# Fitting a Minibinder to the Charged Face of a HEPN Domain

A protein surface rich in arginine and lysine poses a problem of balance. Its long, flexible side chains offer salt bridges and hydrogen bonds, but they are already well served by water, and a partner must repay the cost of displacing it. The site studied here, on a bacterial HEPN domain-containing protein, was mostly helical and mixed such basic residues with acidic and small nonpolar ones.

Target sequence: MPRPVRTKPVSGPRVRAYAAKAQEYADAATDELDAGRFIAATSLSIHAGINAADAVCGARLGQRAAGEDHDQVLALLREAGPDGVKVERELRRLLPLKTTTEYEPDDVAVGVARKAVERATRCVTVARAVAATVS

Starting minibinder, 83 residues: MSEEERARRAERLRQLAELLEILAELADAKPKLIERKARTDAAGGNTEGPNGIDDEDFKEQMASIEENSATTLQDFLDILKKL

Predicted complex (target, then binder):
């Protein structure tokens, strides 16, 4: 019996668009990390990971998780084959940072921000490679 | 060659170009990661700071580079065969 995840369809051109958006966020996150703006670098990394997930789910399943329930995105990624598993592993580590980074003024340590950018970059590499193979 | 065949060939070439760009990025990332680890080791294993990298992080990043290089190369070769 499947555990339904509420989803929306994703076309091939939209897969490529999600991958491009993910790359834009990851590039910006890298710039912010280099500038010492660790809160911004971490927040942008999270956005990159989410868009990479939508690209991979779109490419592999033809659909993406609807809404903002992060557990549903992770569940859908686990169904998207090996590429989905790669992204799920990274995104699972990024998402817990969202509340602190976006709603609390506390500093983000350089090590936390650096790891976030590195995880986002790995998600984007997978998403770009997958999107490149989609017509 | 028909316009449809020309369009398919152009699309395959676009796909190859994108995959090659990714492969080049991965190839560049590997020696940079090795050098970063060497600098951390020379600093007595100090992983603090923007360029520090511990053993677990190094293993994770190297495995990712190697795995993604292999799968991206296979995709490249598969598309190249259709050209």
């Amino acid at each position: 019996m499947p555990r339904p995840v509420r989803t929306k369809p994703v076309s091939g051109p939209r897969v490529r668009a999600y991958a491009a958006k993910a790359q834009e966020y990851a590039d910006a996150a890298t710039d912010e990390l280099d500038a010492g703006r660790f809160i911004a670098a971490t927040s942008l990394s999270i956005h990159a990971g989410i868009n990479a997930a939508d690209a991979v789910c779109g490419a592999r399943l033809g659909q993406r998780a609807a809404g903002e329930d992060h557990d549903q995105v992770l569940a859908l990624l686990r169904e998207a084959g090996p590429d989905g598993v790669k992204v799920e592993r990274e995104l699972r580590r990024l998402l817990p940072l969202k509340t602190t980074t976006e709603y609390e003024p506390d500093d983000v340590a350089v090590g936390v921000a650096r790891k976030a950018v590195e995880r986002a970059t790995r998600c984007v590499t997978v998403a770009r490679a997958v999107a490149a193979t989609v017509s | 060659m028909s316009e449809e065949e020309r369009a398919r060939r152009a699309e395959r070439l676009r796909q190859l170009a994108e995959l090659l760009e990714i492969l080049a990025e991965l190839a560049d990332a590997k020696p940079k990661l090795i050098e970063r680890k060497a600098r951390t080791d020379a600093a007595g294993g100090n992983t603090e700071g923007p360029n520090g990298i511990d053993d677990e992080d190094f293993k994770e990043q190297m495995a990712s580079i190697e795995e993604n290089s292999a799968t991206t190369l296979q995709d490249f070769l598969d598309i190249l065969k259709k050209l």

All structures and outcomes below came from computed predictions of the interface, not from measurements. In each step, a script made one or more swaps in the current lead, the best design up to that point.

## Step 1: L19M

L19M, in the binder's first helix, was expected to reduce affinity. The leucine had rested against target A129 and A132, whereas methionine lay against A132 and T133. A branched, less flexible side chain probably suited the small target alanines better. The starting design remained the current lead.

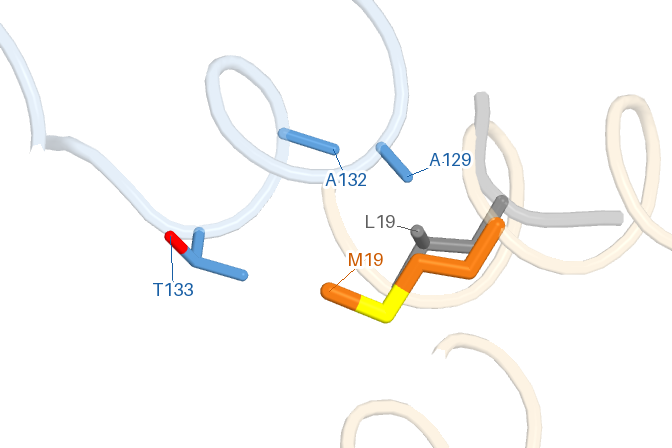
Binder L19M near target A129, A132 and T133, with the old side chain gray, the new one orange and target residues blue. Throughout, dashed lines are the polar contacts of just the one model drawn; the text follows the consensus of the predictions, so the two can differ.

## Step 2: R36F/T72S

With R36F/T72S, the design was less likely to bind, by the model, and the pair was dropped. Binder R36, in the first helix, had formed a salt bridge with target E118 despite lying near the like-charged target R114. Phenylalanine leaned against R114 but gave up the bridge, plausibly a poor trade. Binder position 72, in the second helix, only grazed target A129 before and after.

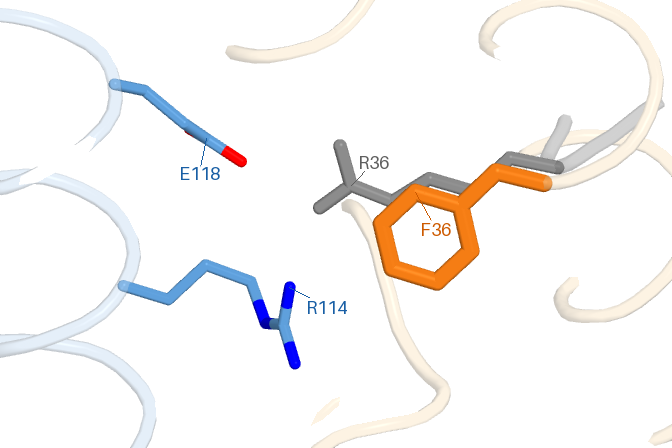
Binder R36F beside target R114 and E118.

## Step 3: E25D

The swap E25D, in the first helix, was expected to lower affinity and was not kept. Both acids formed a salt bridge with target R128, so the contacts alone did not explain the result. Aspartate, shorter by a methylene group, may have reached the arginine with poorer geometry.

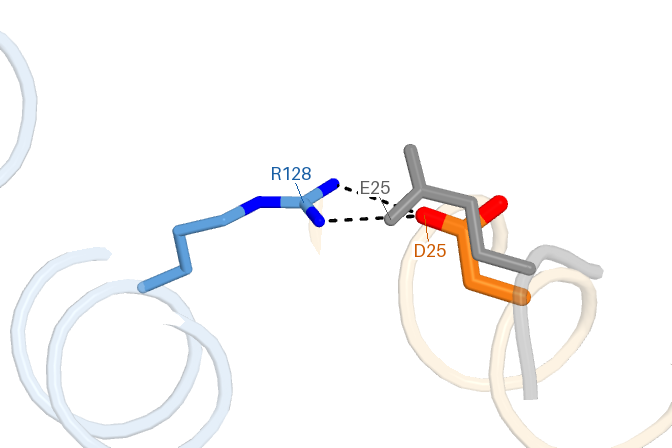
Binder E25D beside target R128.

## Step 4: I22D/D57N

By the model, I22D/D57N made binding far less likely, and it was discarded. Binder I22, in the first helix, had nestled against target R128 and A129, while D57, in the second, had paired with target K115. The variant could not be placed reliably on the target. Burying a charge in place of isoleucine was a plausible cause, but neither swap was tested alone.

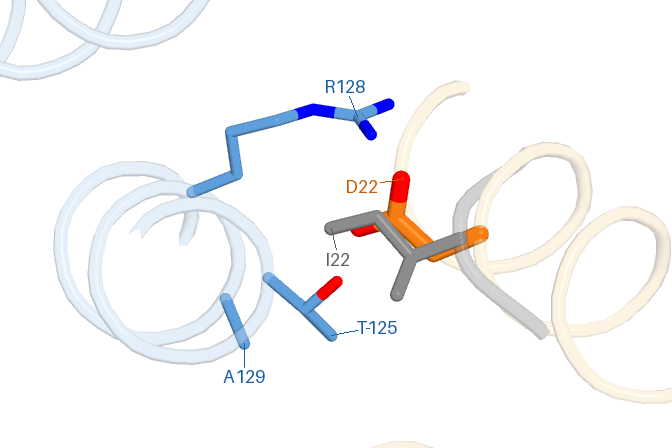
Binder I22D, laid onto the earlier design's pose, with target T125, R128 and A129.

## Step 5: G52A

G52A, in the binder's loop, was expected to enhance affinity and gave a new lead. The backbone hydrogen bond from this position to target R114 persisted. Around it, binder T47 gained a backbone hydrogen bond to R114, binder P50 met target V110, and binder D54 paired with target K115. Alanine allows fewer backbone conformations than glycine, so it may have steadied the loop in a shape that fitted the site.

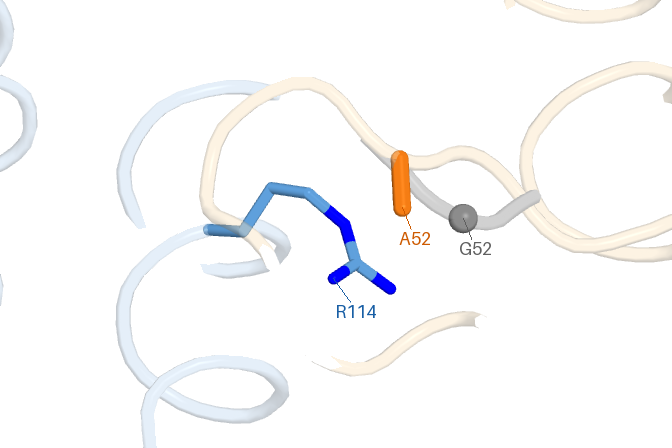
Binder G52A beside target R114.

## Step 6: E48D/Q61N

The model found binding more likely with E48D/Q61N, and both swaps were carried forward. Binder Q61, in the second helix, had touched and hydrogen-bonded to target E118; the shorter asparagine bonded to target R122 instead. Loop position 48 only skimmed target V110 with either acid, and a salt bridge from binder D57 to target R114 disappeared. The redirected hydrogen bond may have helped, although its share could not be separated.

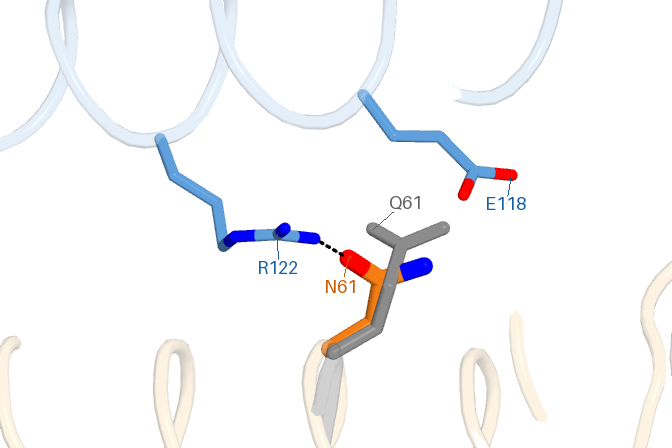
Binder Q61N with target E118 and R122.

## Step 7: E25S/D48P

E25S/D48P was expected to reduce affinity, so the current lead stood. Serine lost binder E25's salt bridge to target R128 and found no lasting partner. Proline stayed at the fringe of target V110, but the backbone hydrogen bonds from binder T47 and G49 to target R114 vanished. The missing charge, a loop reshaped by proline, or both could have been responsible.

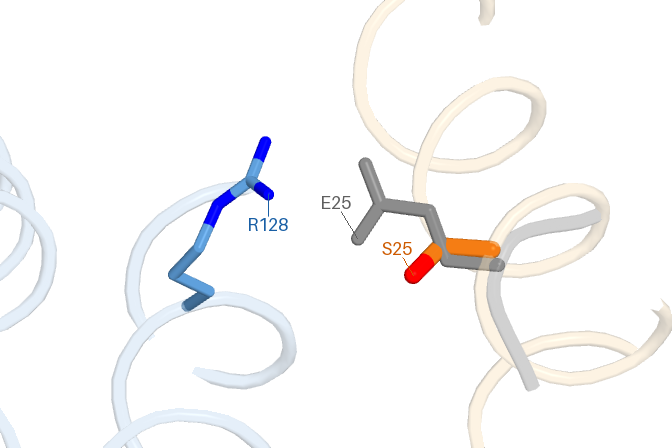
Binder E25S beside target R128.

## Step 8: R36H/E67Q

After R36H/E67Q, the design was less likely to bind, by the model, and was set aside. Histidine made no stable contact, forfeiting the bridge to target E118. In the binder's second helix, glutamine turned E67's salt bridge with target K86 into a glancing touch. Easing the repulsion near target R114 apparently did not repay the lost charge pairs.

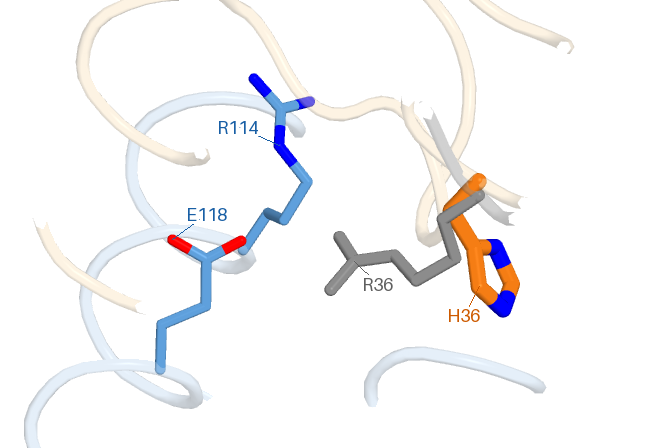
Binder R36H with target R114 and E118.

## Step 9: E25I/S64E

A large reduction in affinity was expected from E25I/S64E, which was rejected. Isoleucine hardly reached target R128, although binder E21 took up a bridge to it. Binder S64, in the second helix, had sat against target R122. Glutamate kept that contact and paired with target R89, but also approached the like-charged target E90, while binder N68 lost touch with target T125. Repulsion or crowding may have compounded the loss of E25.

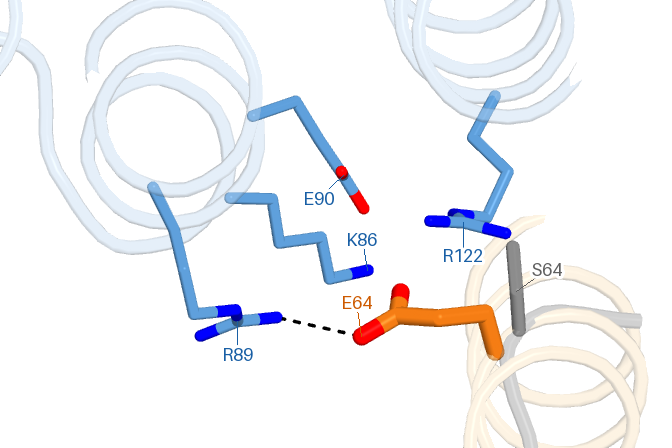
Binder S64E among target K86, R89, E90 and R122.

## Step 10: E11H/D54N

E11H/D54N left predicted affinity about the same and was not adopted. Histidine in the first helix lay against target S135, as glutamate had. Asparagine in the loop surrendered the salt bridge to target K115, while binder Q15 gained hydrogen bonds to the backbone of target A132 and V134. Either that bridge mattered little or the gains offset it.

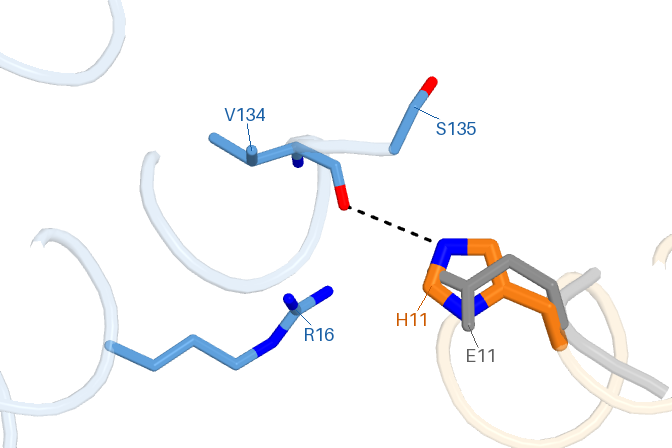
Binder E11H near target R16, V134 and S135.

## Step 11: E25K/P50K

The model rated E25K/P50K less likely to bind, leaving the current lead in place. Lysine at binder position 25 faced target R128 with a like charge, though binder E21 again supplied a bridge. Binder P50 had covered target L33 and V110; its replacement turned to target D34 and hydrogen-bonded to its backbone. Both the charge reversal and the lost nonpolar contact were plausible costs.

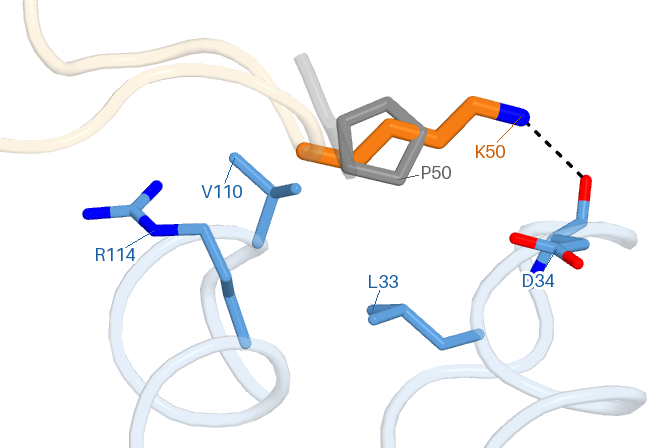
Binder P50K with target L33, D34, V110 and R114.

## Step 12: E18A

With E18A, binding was about as likely as before, by the model, and the swap was not retained. This first-helix glutamate had rested on target A132, which alanine scarcely reached, and binder E11 also lost contact with target S135. Neither contact seemed to contribute much.

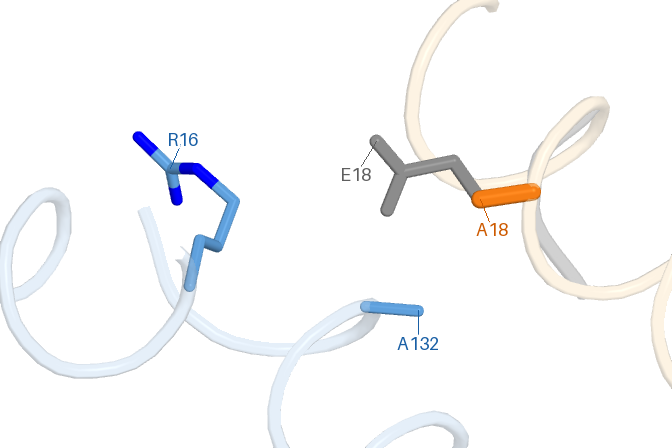
Binder E18A near target R16 and A132.

## Step 13: E18Y/T72F

No clear change in affinity was expected from E18Y/T72F, and the current lead stayed. Tyrosine kept the contact with target A132 and added packing and a hydrogen bond to target R128. Phenylalanine settled on target T125 and A129, where threonine had only brushed the latter. Losses elsewhere, including the bridge from binder E67 to target K86, may have cancelled these gains.

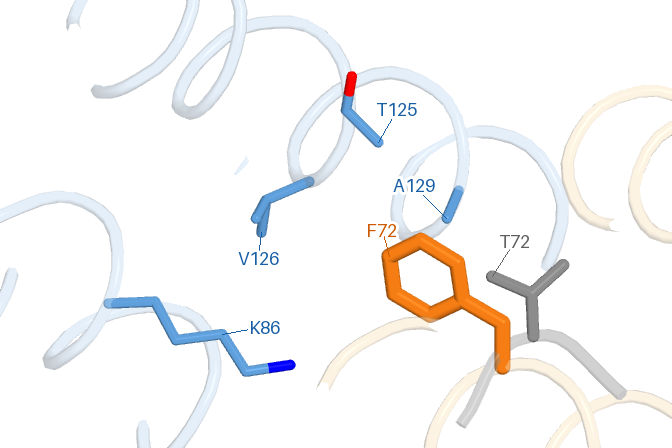
Binder T72F with target K86, T125, V126 and A129.

## Step 14: Q15A/N61Y

Q15A/N61Y was expected to reduce affinity sharply and was discarded. Alanine in the first helix removed Q15's hydrogen bond to the backbone of target T133. Tyrosine lay across target E118 and R122 but lacked asparagine's hydrogen bond to R122. The binder's loop also lost contacts, from T47 to target R114 and from P50 to target L33. Added bulk seemed a poor substitute for directed polar bonds, though either swap could have dominated.

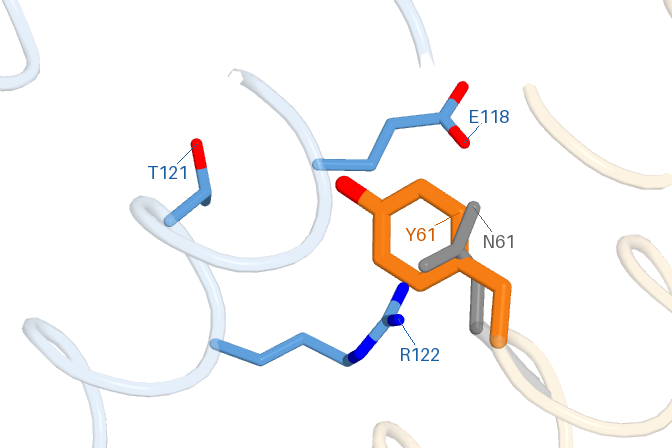
Binder N61Y with target E118, T121 and R122.

## Step 15: D57S/N68S

D57S/N68S, both in the second helix, made the design more likely to bind, by the model, and it became the current lead. Binder D57 had bridged to target K115 but sat near the acidic target E118; serine made only slight contact with either. Binder S68 gave up asparagine's hydrogen bond to target K86 and most of its contact with target T125. Relief of repulsion, with binder D54 still serving K115, was one possible reason, but no new contact explained the gain.

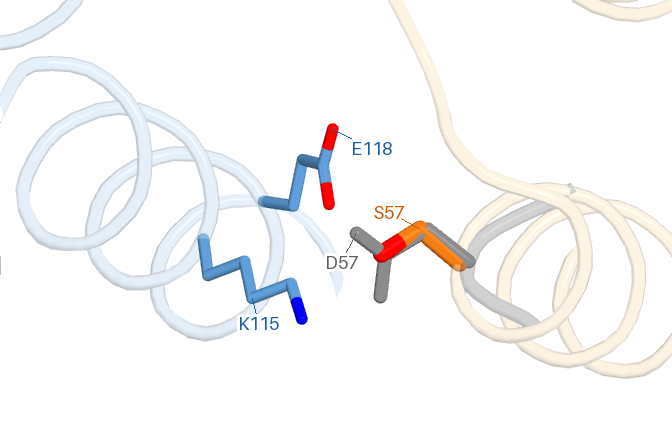
Binder D57S beside target K115 and E118.

## Step 16: T47V/P50E

Lower affinity was expected with the loop swaps T47V/P50E, which were not kept. Valine preserved the backbone hydrogen bond to target R114. Glutamate left proline's nonpolar seat on target L33 and V110 and lay against the like-charged target D34, while binder R14 lost contacts with target R16 and V134. Since both charges tried at position 50 abandoned that seat, lost packing was a plausible common cause, although neither was tested alone.

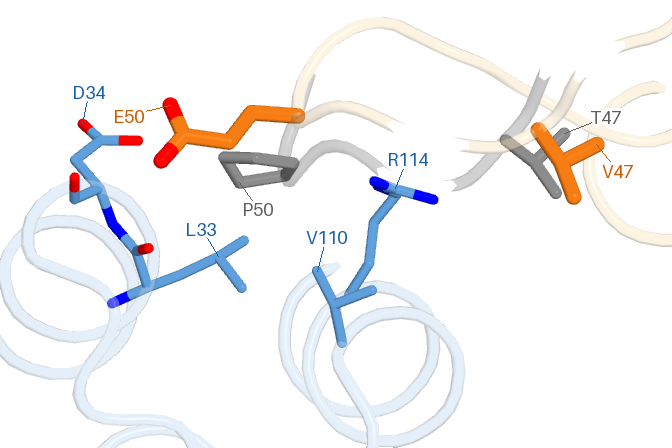
Binder P50E and T47V with target L33, D34, V110 and R114.

## The final design: E48D/G52A/D57S/Q61N/N68S

The best design came from step 15 and included the swaps of steps 5 and 6. By the model, it was far more likely to bind than the starting design, and its interface was predicted with confidence.

Final sequence: MSEEERARRAERLRQLAELLEILAELADAKPKLIERKARTDAAGGNTDGPNAIDDESFKENMASIEESSATTLQDFLDILKKL

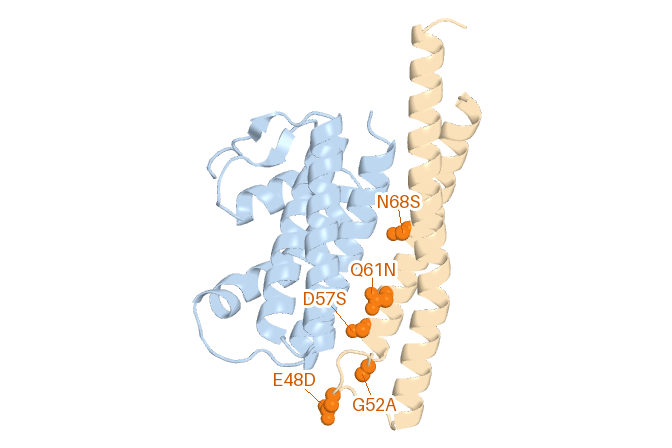
The whole final complex, with the target pale blue, the binder pale orange and side chains that differ from the start as orange spheres.

## What this target wanted from a binder

Along the binder's first helix, the predictions favored branched nonpolar residues, L19 and I22, against the target stretch from R128 to T133, with Q15 bonding to the target backbone. They also favored long, complementary charges: binder E25 for target R128, where even aspartate fell short, and probably binder R36 for target E118. Binder positions 11 and 18 were more forgiving.

In the loop, the favored arrangement had alanine at 52, backbone groups gathered around target R114, and proline at 50 over target L33 and V110. On the second helix, binder E60, N61 and S64 surrounded target R122, and serines at 57 and 68 were preferred as a pair.

The predictions argued against charge at binder positions 22, 50 and 64, proline at 48 and an aromatic ring at 61, although each warning rested on paired swaps. Extra salt bridges or bulk did not reliably raise predicted affinity on a surface where acidic and basic residues lay so close together.